# Substitutions in a minibinder against endoribonuclease YbeY

The target was endoribonuclease YbeY from Halonatronomonas betaini.

Target sequence: MLNNLIDDERLDSNLLADLKELADNLLLDKSINDAEISITFVGNSKIKELNKTYRDKDEVTDVLSFPIDEELLGEVIISLPRALEQAKDYGHSLRREVGFLMVHGLLHILGYNHKSDADKAEMRKAEEELLEDHGFTR

Starting binder sequence: MSEELEERIEQIKFAIEFWAERVQDSLEDLEDGDIEDLEQIITLLRRIARALKKLRRVEKELEEAEEEEQ

Structure prediction before any mutation:
Amino acid sequence: MLNNLIDDERLDSNLLADLKELADNLLLDKSINDAEISITFVGNSKIKELNKTYRDKDEVTDVLSFPIDEELLGEVIISLPRALEQAKDYGHSLRREVGFLMVHGLLHILGYNHKSDADKAEMRKAEEELLEDHGFTR
Amino acid sequence: MSEELEERIEQIKFAIEFWAERVQDSLEDLEDGDIEDLEQIITLLRRIARALKKLRRVEKELEEAEEEEQ
Repeated sequence: MLNNLIDDERLDSNLLADLKELADNLLLDKSINDAEISITFVGNSKIKELNKTYRDKDEVTDVLSFPIDEELLGEVIISLPRALEQAKDYGHSLRREVGFLMVHGLLHILGYNHKSDADKAEMRKAEEELLEDHGFTR
Repeated sequence: MSEELEERIEQIKFAIEFWAERVQDSLEDLEDGDIEDLEQIITLLRRIARALKKLRRVEKELEEAEEEEQ
């Protein structure tokens, strides 16, 4: 389920287990029981390459997501270095930031969007409730 | 409608390409007896096979939508 392509000790086994639990709880909250999701942590160089290939943007981004279907939900790709920068900029922990990015990517795969103000508010509410309920506080 | 299907097709293709690259990388690092690398390759291939099946279904939906416009 979770894949660590960046061998960084700050993404340790305890944090990976907590993130897996958070993802499982999100799926349970949405009544999704027999589904697979793949989550992969990468470096800035790799995610910049992917962003250029898939979105035609030659720049670093924090998360990419690629939905598939109802049983193989898709792939969420997260830059750990970008998450570290964002956690510092926002004044919260790495744990909170990677949890947020994972939930954000998963909700996008499940069909949430943020194109309108109403859609942004709905998505933000779902993100905050899940993170707070499962100990990924600011 | 057909724009949404085209976007879906591109998303599925991108996931397949990502997983295929990981298969290639894992094969380059594979040594005899390293069962964890082989299990990862099998998992990735299973995902690719499922995603290809979904891709074909969405491509057929797009063809039907375009025929309806004729």

All structures and binding effects described here were computed rather than measured.

## R50N

The R50N mutant was predicted to lose a great deal of affinity. On the binder's second helix, R50 had formed salt bridges with target D69 and E71 and rested against E71 and L72. With asparagine, the binder could not be placed reliably, perhaps because a short, neutral side chain cannot pair with this acidic loop. The starting sequence remained the working design.

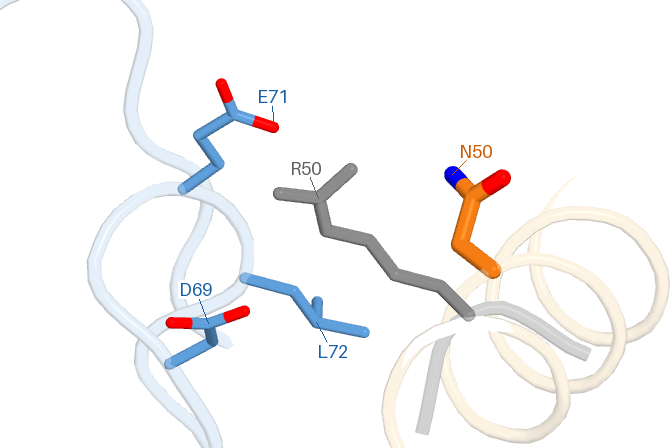
R50N beside target D69, E71 and L72, with the old side chain in gray, the new one in orange and target residues in blue. Here and below, any dashes link polar atoms that lie close in one sampled model; the discussion ignores those that don't recur across predictions.

## F14Q/R50M

The binder bearing F14Q/R50M was expected to stick less well than the working design. F14, on its first helix, had lain against target Y54 and F66. The mutant docked differently, with Q14 hydrogen-bonding to target S31 and M50 touching target E70. Losing the aromatic packing, the R50 salt bridges or both could explain the decline, and the pair was dropped.

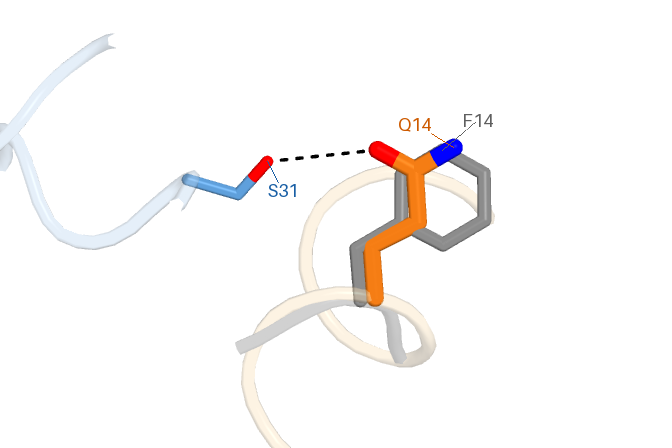
F14Q near target S31, with the old binder laid onto the new pose.

## R22Q

According to the prediction, the R22Q mutant bound much like the working design. Glutamine at this first-helix position preserved arginine's hydrogen bond to target N3 and added contact with target L5, while binder Q11 gained a hydrogen bond to target Y54. The additions brought no clear benefit, so R22 stayed.

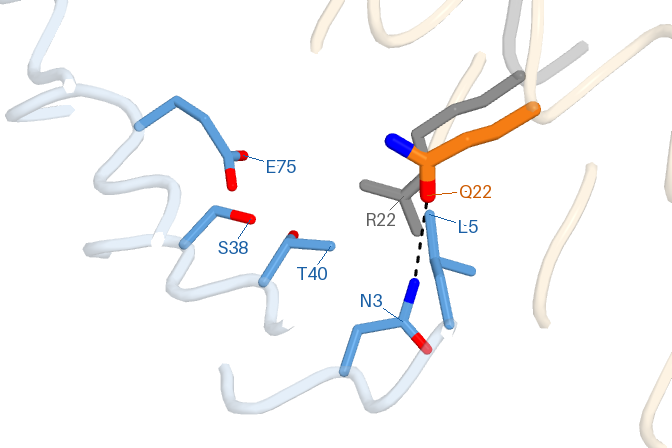
R22Q with target N3, L5, S38, T40 and E75.

## R8V

After R8V, modelled binding was about as tight as before. R8, early in the binder's first helix, had hydrogen-bonded to the backbone of target loop residues P67 and I68. Valine's side chain cannot do that and found no lasting partner, although binder R47 gained packing against target E36. The backbone bonds appeared dispensable here, but valine was not adopted.

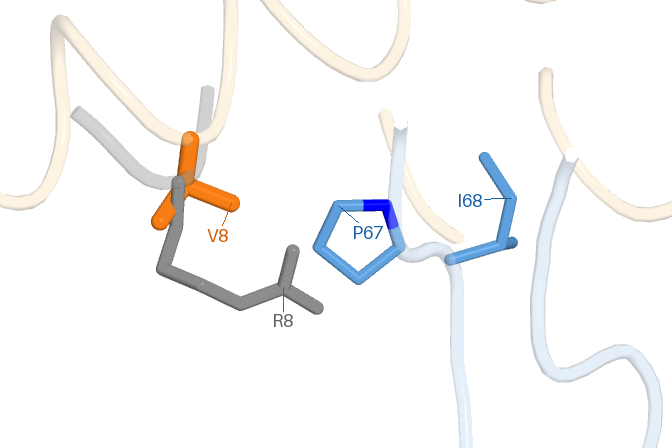
R8V beside target P67 and I68.

## R8N/Q11R/R46A

With R8N/Q11R/R46A, the complex was predicted to form far less readily. The substitutions altered both binder helices, where R8 had bonded to the target's loop backbone, Q11 had leaned on target P67 and R46 had paired with target E36. No dependable arrangement emerged, and the set was discarded. The earlier tolerance of R8V pointed toward the other two changes, without isolating either.

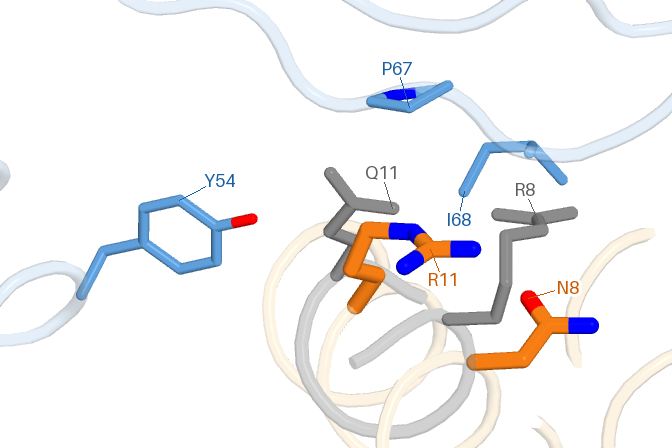
Q11R and R8N with target Y54, P67 and I68.

## E21D

The E21D mutant roughly kept its predicted affinity. On the binder's first helix, E21 had formed a salt bridge with target K46 while lying near the like-charged target E49. The shorter aspartate only grazed K46. An attraction and a repulsion may have faded together, and the working design retained E21.

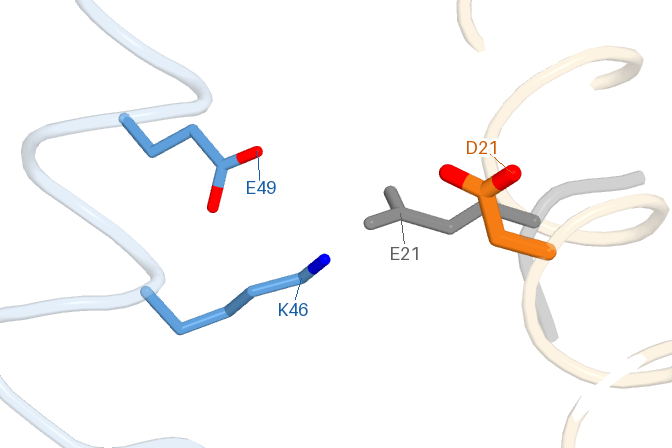
E21D with target K46 and E49.

## R47F/R50K

The binder bearing R47F/R50K was predicted to stick better than the working design. On its second helix, R47 had made a salt bridge to target E36, a hydrogen bond to S38 and contact with L72, whereas phenylalanine packed against all three. Binder K50 stayed against target L72 but paired with E36 instead of D69 and E71.

The substitutions may have complemented each other, with the ring covering the surface and lysine taking over the charge pairing. Neither was tested alone, and both were carried forward.

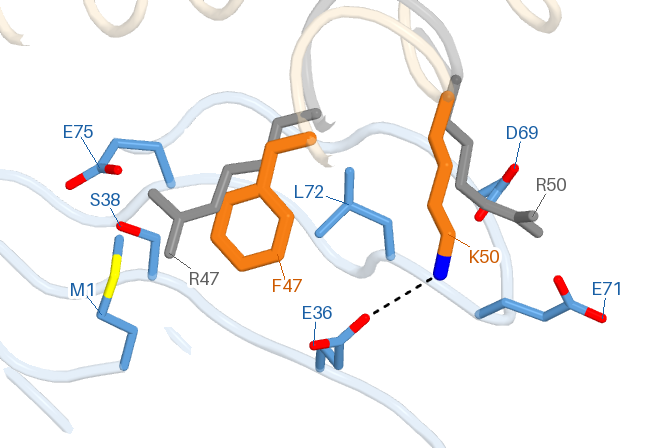
R47F and R50K among target M1, E36, S38, D69, E71, L72 and E75.

## F18R/R22N

In the prediction, the F18R/R22N mutant bound worse than the working design. F18, on the binder's first helix, had nestled among target T40, L50, E75 and I77, and binder R22 by now touched target N3 and bonded to T40 and E75. R18 took over the E75 salt bridge and lay against target L50, Y54 and F66, while N22 reached only target L5.

The binder shifted, gaining contacts around target S38 but losing those from its R8, Q11 and I12 to the target loop. The new salt bridge apparently could not make up for the ring and R22, and both substitutions were rejected.

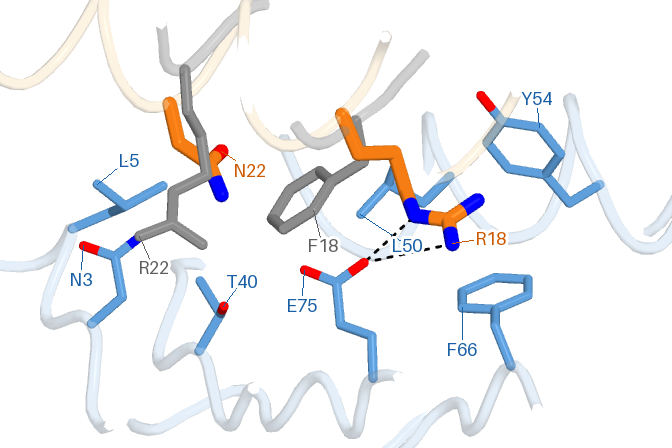
F18R and R22N with target N3, L5, T40, L50, Y54, F66 and E75.

## F14E/F18W/F47Y

After F14E/F18W/F47Y, the binder was expected to bind far more loosely. Three interface phenylalanines changed at once, and no trustworthy complex resulted. Glutamate put a charge where F14 had covered target T53, Y54 and F66, tryptophan enlarged the ring facing target L50 and I77, and tyrosine added a hydroxyl to the ring facing target L72. Any of these might have spoiled the fit, and none was kept.

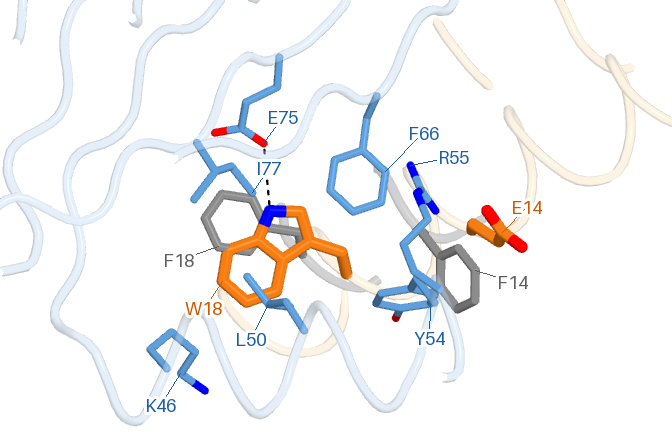
F18W and F14E with target K46, L50, Y54, R55, F66, E75 and I77.

## F47E/R57Q

With F47E/R57Q, the complex was computed to form much less readily. Binder F47 had covered target E36, S38 and L72, while R57, farther along the second helix, had merely brushed target D69. The mutant had no convincing placement and was set aside. Repulsion between the new glutamate and target E36 was a plausible cause, though not an isolated one.

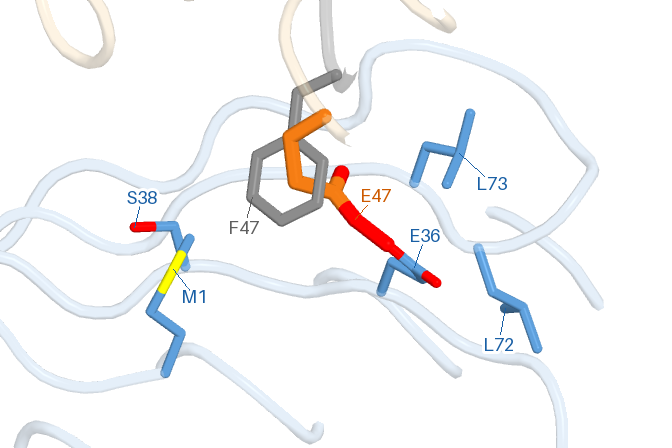
F47E with target M1, E36, S38, L72 and L73.

## R8H/E10F/T43D

The R8H/E10F/T43D mutant gained predicted affinity. On the binder's first helix, H8 hydrogen-bonded to the backbone of target P67 and I68, where R8 had lately reached only I68. F10 settled against target Y54, replacing a glutamate with no stable partner. On the second helix, D43 largely gave up threonine's contact with target M1.

Binder E7 also gained a hydrogen bond to target Y54, and binder Q11 met target F66. Fuller coverage of this aromatic patch may have helped, but the credit could not be divided. All three substitutions entered the working design.

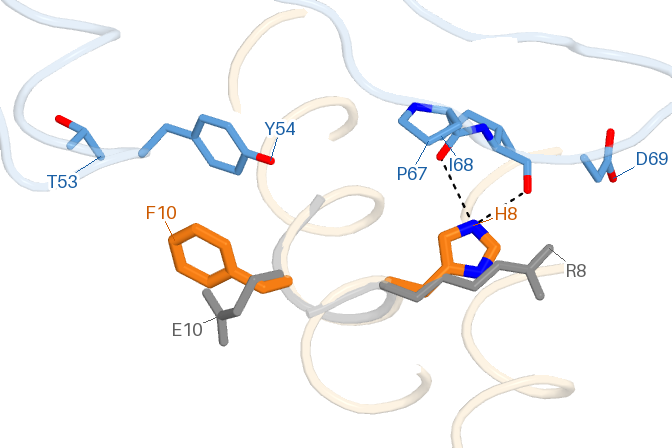
R8H and E10F with target T53, Y54, P67, I68 and D69.

## F47L/K54A

The binder bearing F47L/K54A was modelled as sticking about as well as the working design. L47 held on to target M1 and L72 but lost S38, and A54, also on the second helix, kept target D69 but lost I68. Binder D43 replaced binder L44 against target M1. Smaller nonpolar side chains seemed adequate here, but the pair was not carried forward.

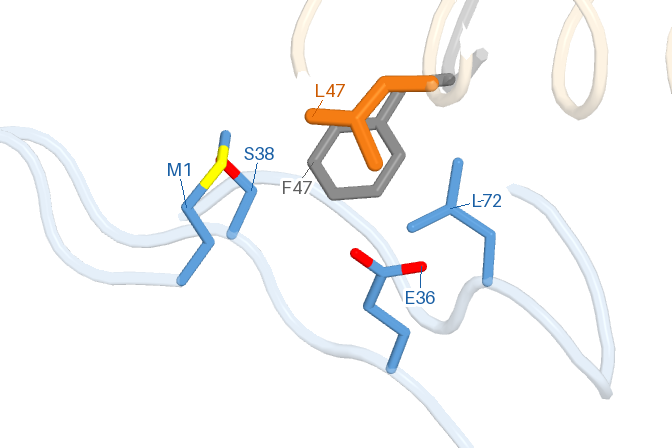
F47L with target M1, E36, S38 and L72.

## F14I

According to the prediction, the F14I mutant bound better than the working design. Isoleucine retained phenylalanine's contacts with target T53, Y54 and F66 but gave up L50, and binder H8 gained packing against target P67. A compact, branched side chain may have let the first helix seat more comfortably. This gain belonged to a single substitution, which was kept.

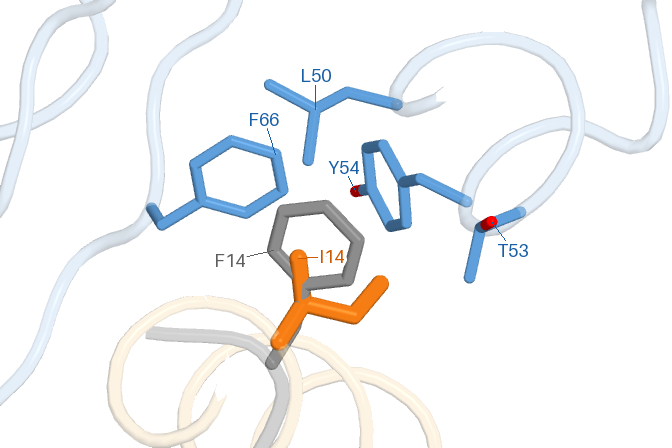
F14I with target L50, T53, Y54 and F66.

## I12V/I14L/R22K

After I12V/I14L/R22K, predicted binding was looser. On the first helix, V12 still touched target I68, and L14 met the same residues as I14. K22, however, lost all of arginine's contacts with target N3, L5, T40 and E75. That was the most visible change, but R22Q had been tolerated earlier, so subtler packing differences at positions 12 and 14 may have mattered. The working design was unchanged.

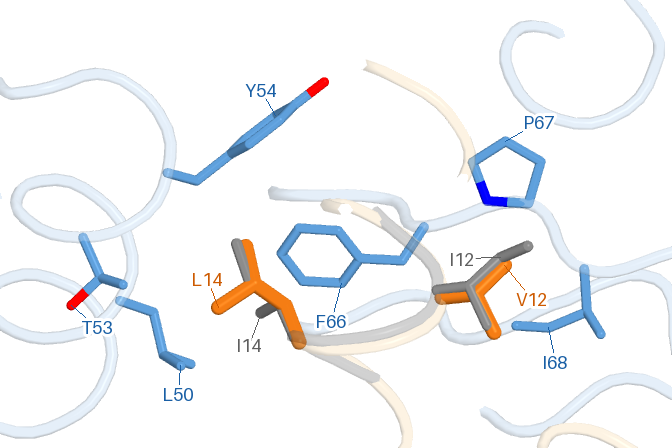
I14L and I12V with target L50, T53, Y54, F66, P67 and I68.

## A15I/F18I/R57K

With A15I/F18I/R57K, the complex was expected to form far less readily. A15, on the binder's first helix, had only skimmed target F66 and I68, whereas isoleucine pressed against both and E75. I18 kept just L50 from the ring's broad footprint on the target, and K57 lost the salt bridge that R57 by then made with target D69.

Despite some new contacts elsewhere, binder H8 and I12 came away from the target loop, and binder W19 lost its hydrogen bond to target E75. Crowding at position 15 and poor filling at 18 were both plausible causes. The mutant was discarded.

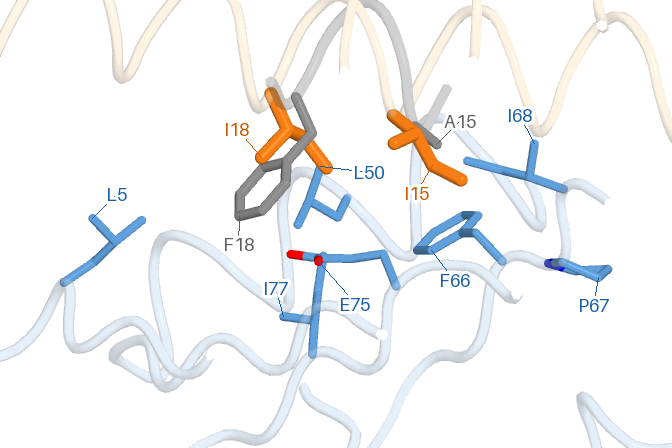
F18I and A15I with target L5, L50, F66, P67, I68, E75 and I77.

## R22Q/Q40L

The R22Q/Q40L mutant approximately kept its computed affinity. Q22 maintained contact with target N3 and L5 without arginine's bonds to T40 and E75. On the second helix, L40 traded glutamine's hydrogen bond to target N3 for packing against target M1. Binder F18 gained target L5, while binder H8 lost its packing on target P67 and binder R57 its salt bridge. The exchanges seemed to balance, and neither substitution was retained.

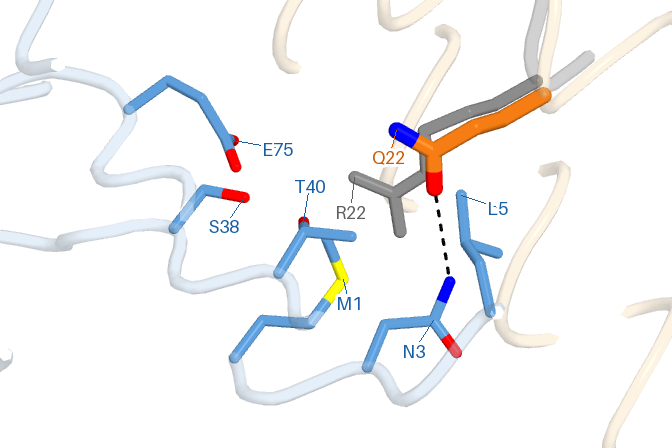
R22Q with target M1, N3, L5, S38, T40 and E75.

## I14M/A15L/K54R

The binder bearing I14M/A15L/K54R was predicted to stick far worse than the working design. M14 kept target F66 but lost T53 and Y54, L15 pushed against target F66, I68 and E75, and R54 matched lysine's contacts with target I68 and D69. Binder E7 lost its bond to target Y54, and binder H8 and Q11 stopped packing against target P67. Bulk at position 15 again coincided with lost loop contacts, suggesting that it acted as a wedge. The set was rejected.

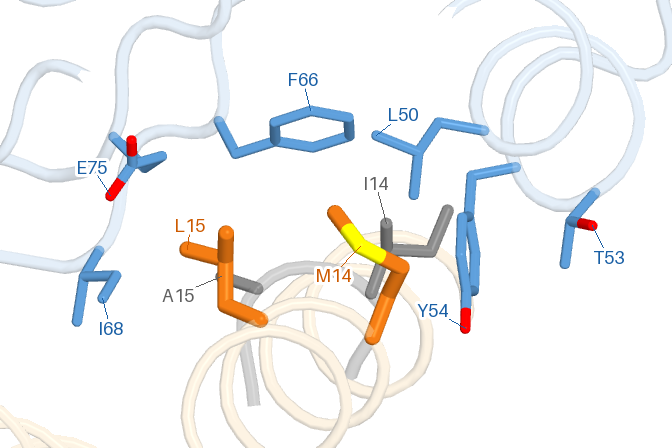
I14M and A15L with target L50, T53, Y54, F66, I68 and E75.

## E7M/A15G/D43F

By the prediction, the E7M/A15G/D43F mutant bound far worse than the working design. Methionine could not reproduce binder E7's hydrogen bond to target Y54, glycine may have destabilized the first helix, and phenylalanine added bulk where D43 had scarcely reached target M1. Without a reliable structure, contacts could not distinguish these possibilities. None of the substitutions was adopted.

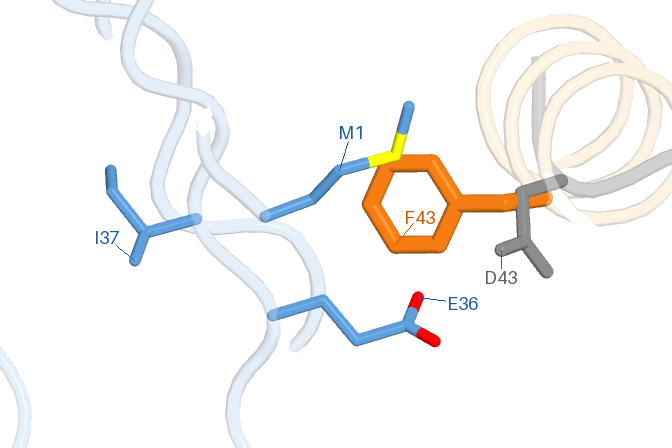
D43F with target M1, E36 and I37.

## The resulting design

The best design overall carried R8H/E10F/F14I/T43D/R47F/R50K. It was predicted to bind far better than the starting binder, with a confidently modelled interface.

Final binder sequence: MSEELEEHIFQIKIAIEFWAERVQDSLEDLEDGDIEDLEQIIDLLRFIAKALKKLRRVEKELEEAEEEEQ

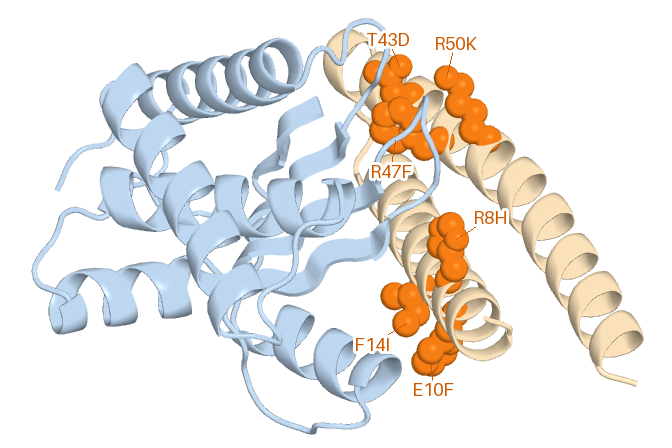
The whole final complex, with the target in pale blue, the binder in pale orange and side chains that differ from the start as orange spheres.

## What the predictions favored against YbeY

On the binder's first helix, the predictions favored a closely fitted hydrophobic face. F18 spanned target T40, V42, L50, E75 and I77, while W19 lay against target I68 and L72 and bonded to E75. Isoleucine outperformed phenylalanine at position 14, where it joined binder E7, F10 and Q11 around target Y54. Binder H8 and I12 met the target loop at P67 and I68, and alanine appeared to suit the tight space at position 15.

On the second helix, they favored a nonpolar residue at position 47, phenylalanine or leucine, over target M1 and L72. Around it, positive side chains matched the acidic surface, with binder R46 and K50 pairing with target E36 and binder R57 with target D69. Binder positions 8, 21 and 22 were more forgiving, each accepting a single substitution with little predicted effect.

The clearest change to avoid was a short, neutral asparagine at binder position 50. Replacing F18 or A15, putting glutamine or glutamate at 14, and placing glutamate at 47 also accompanied weaker predicted binding, although those warnings came only from mutants with several substitutions.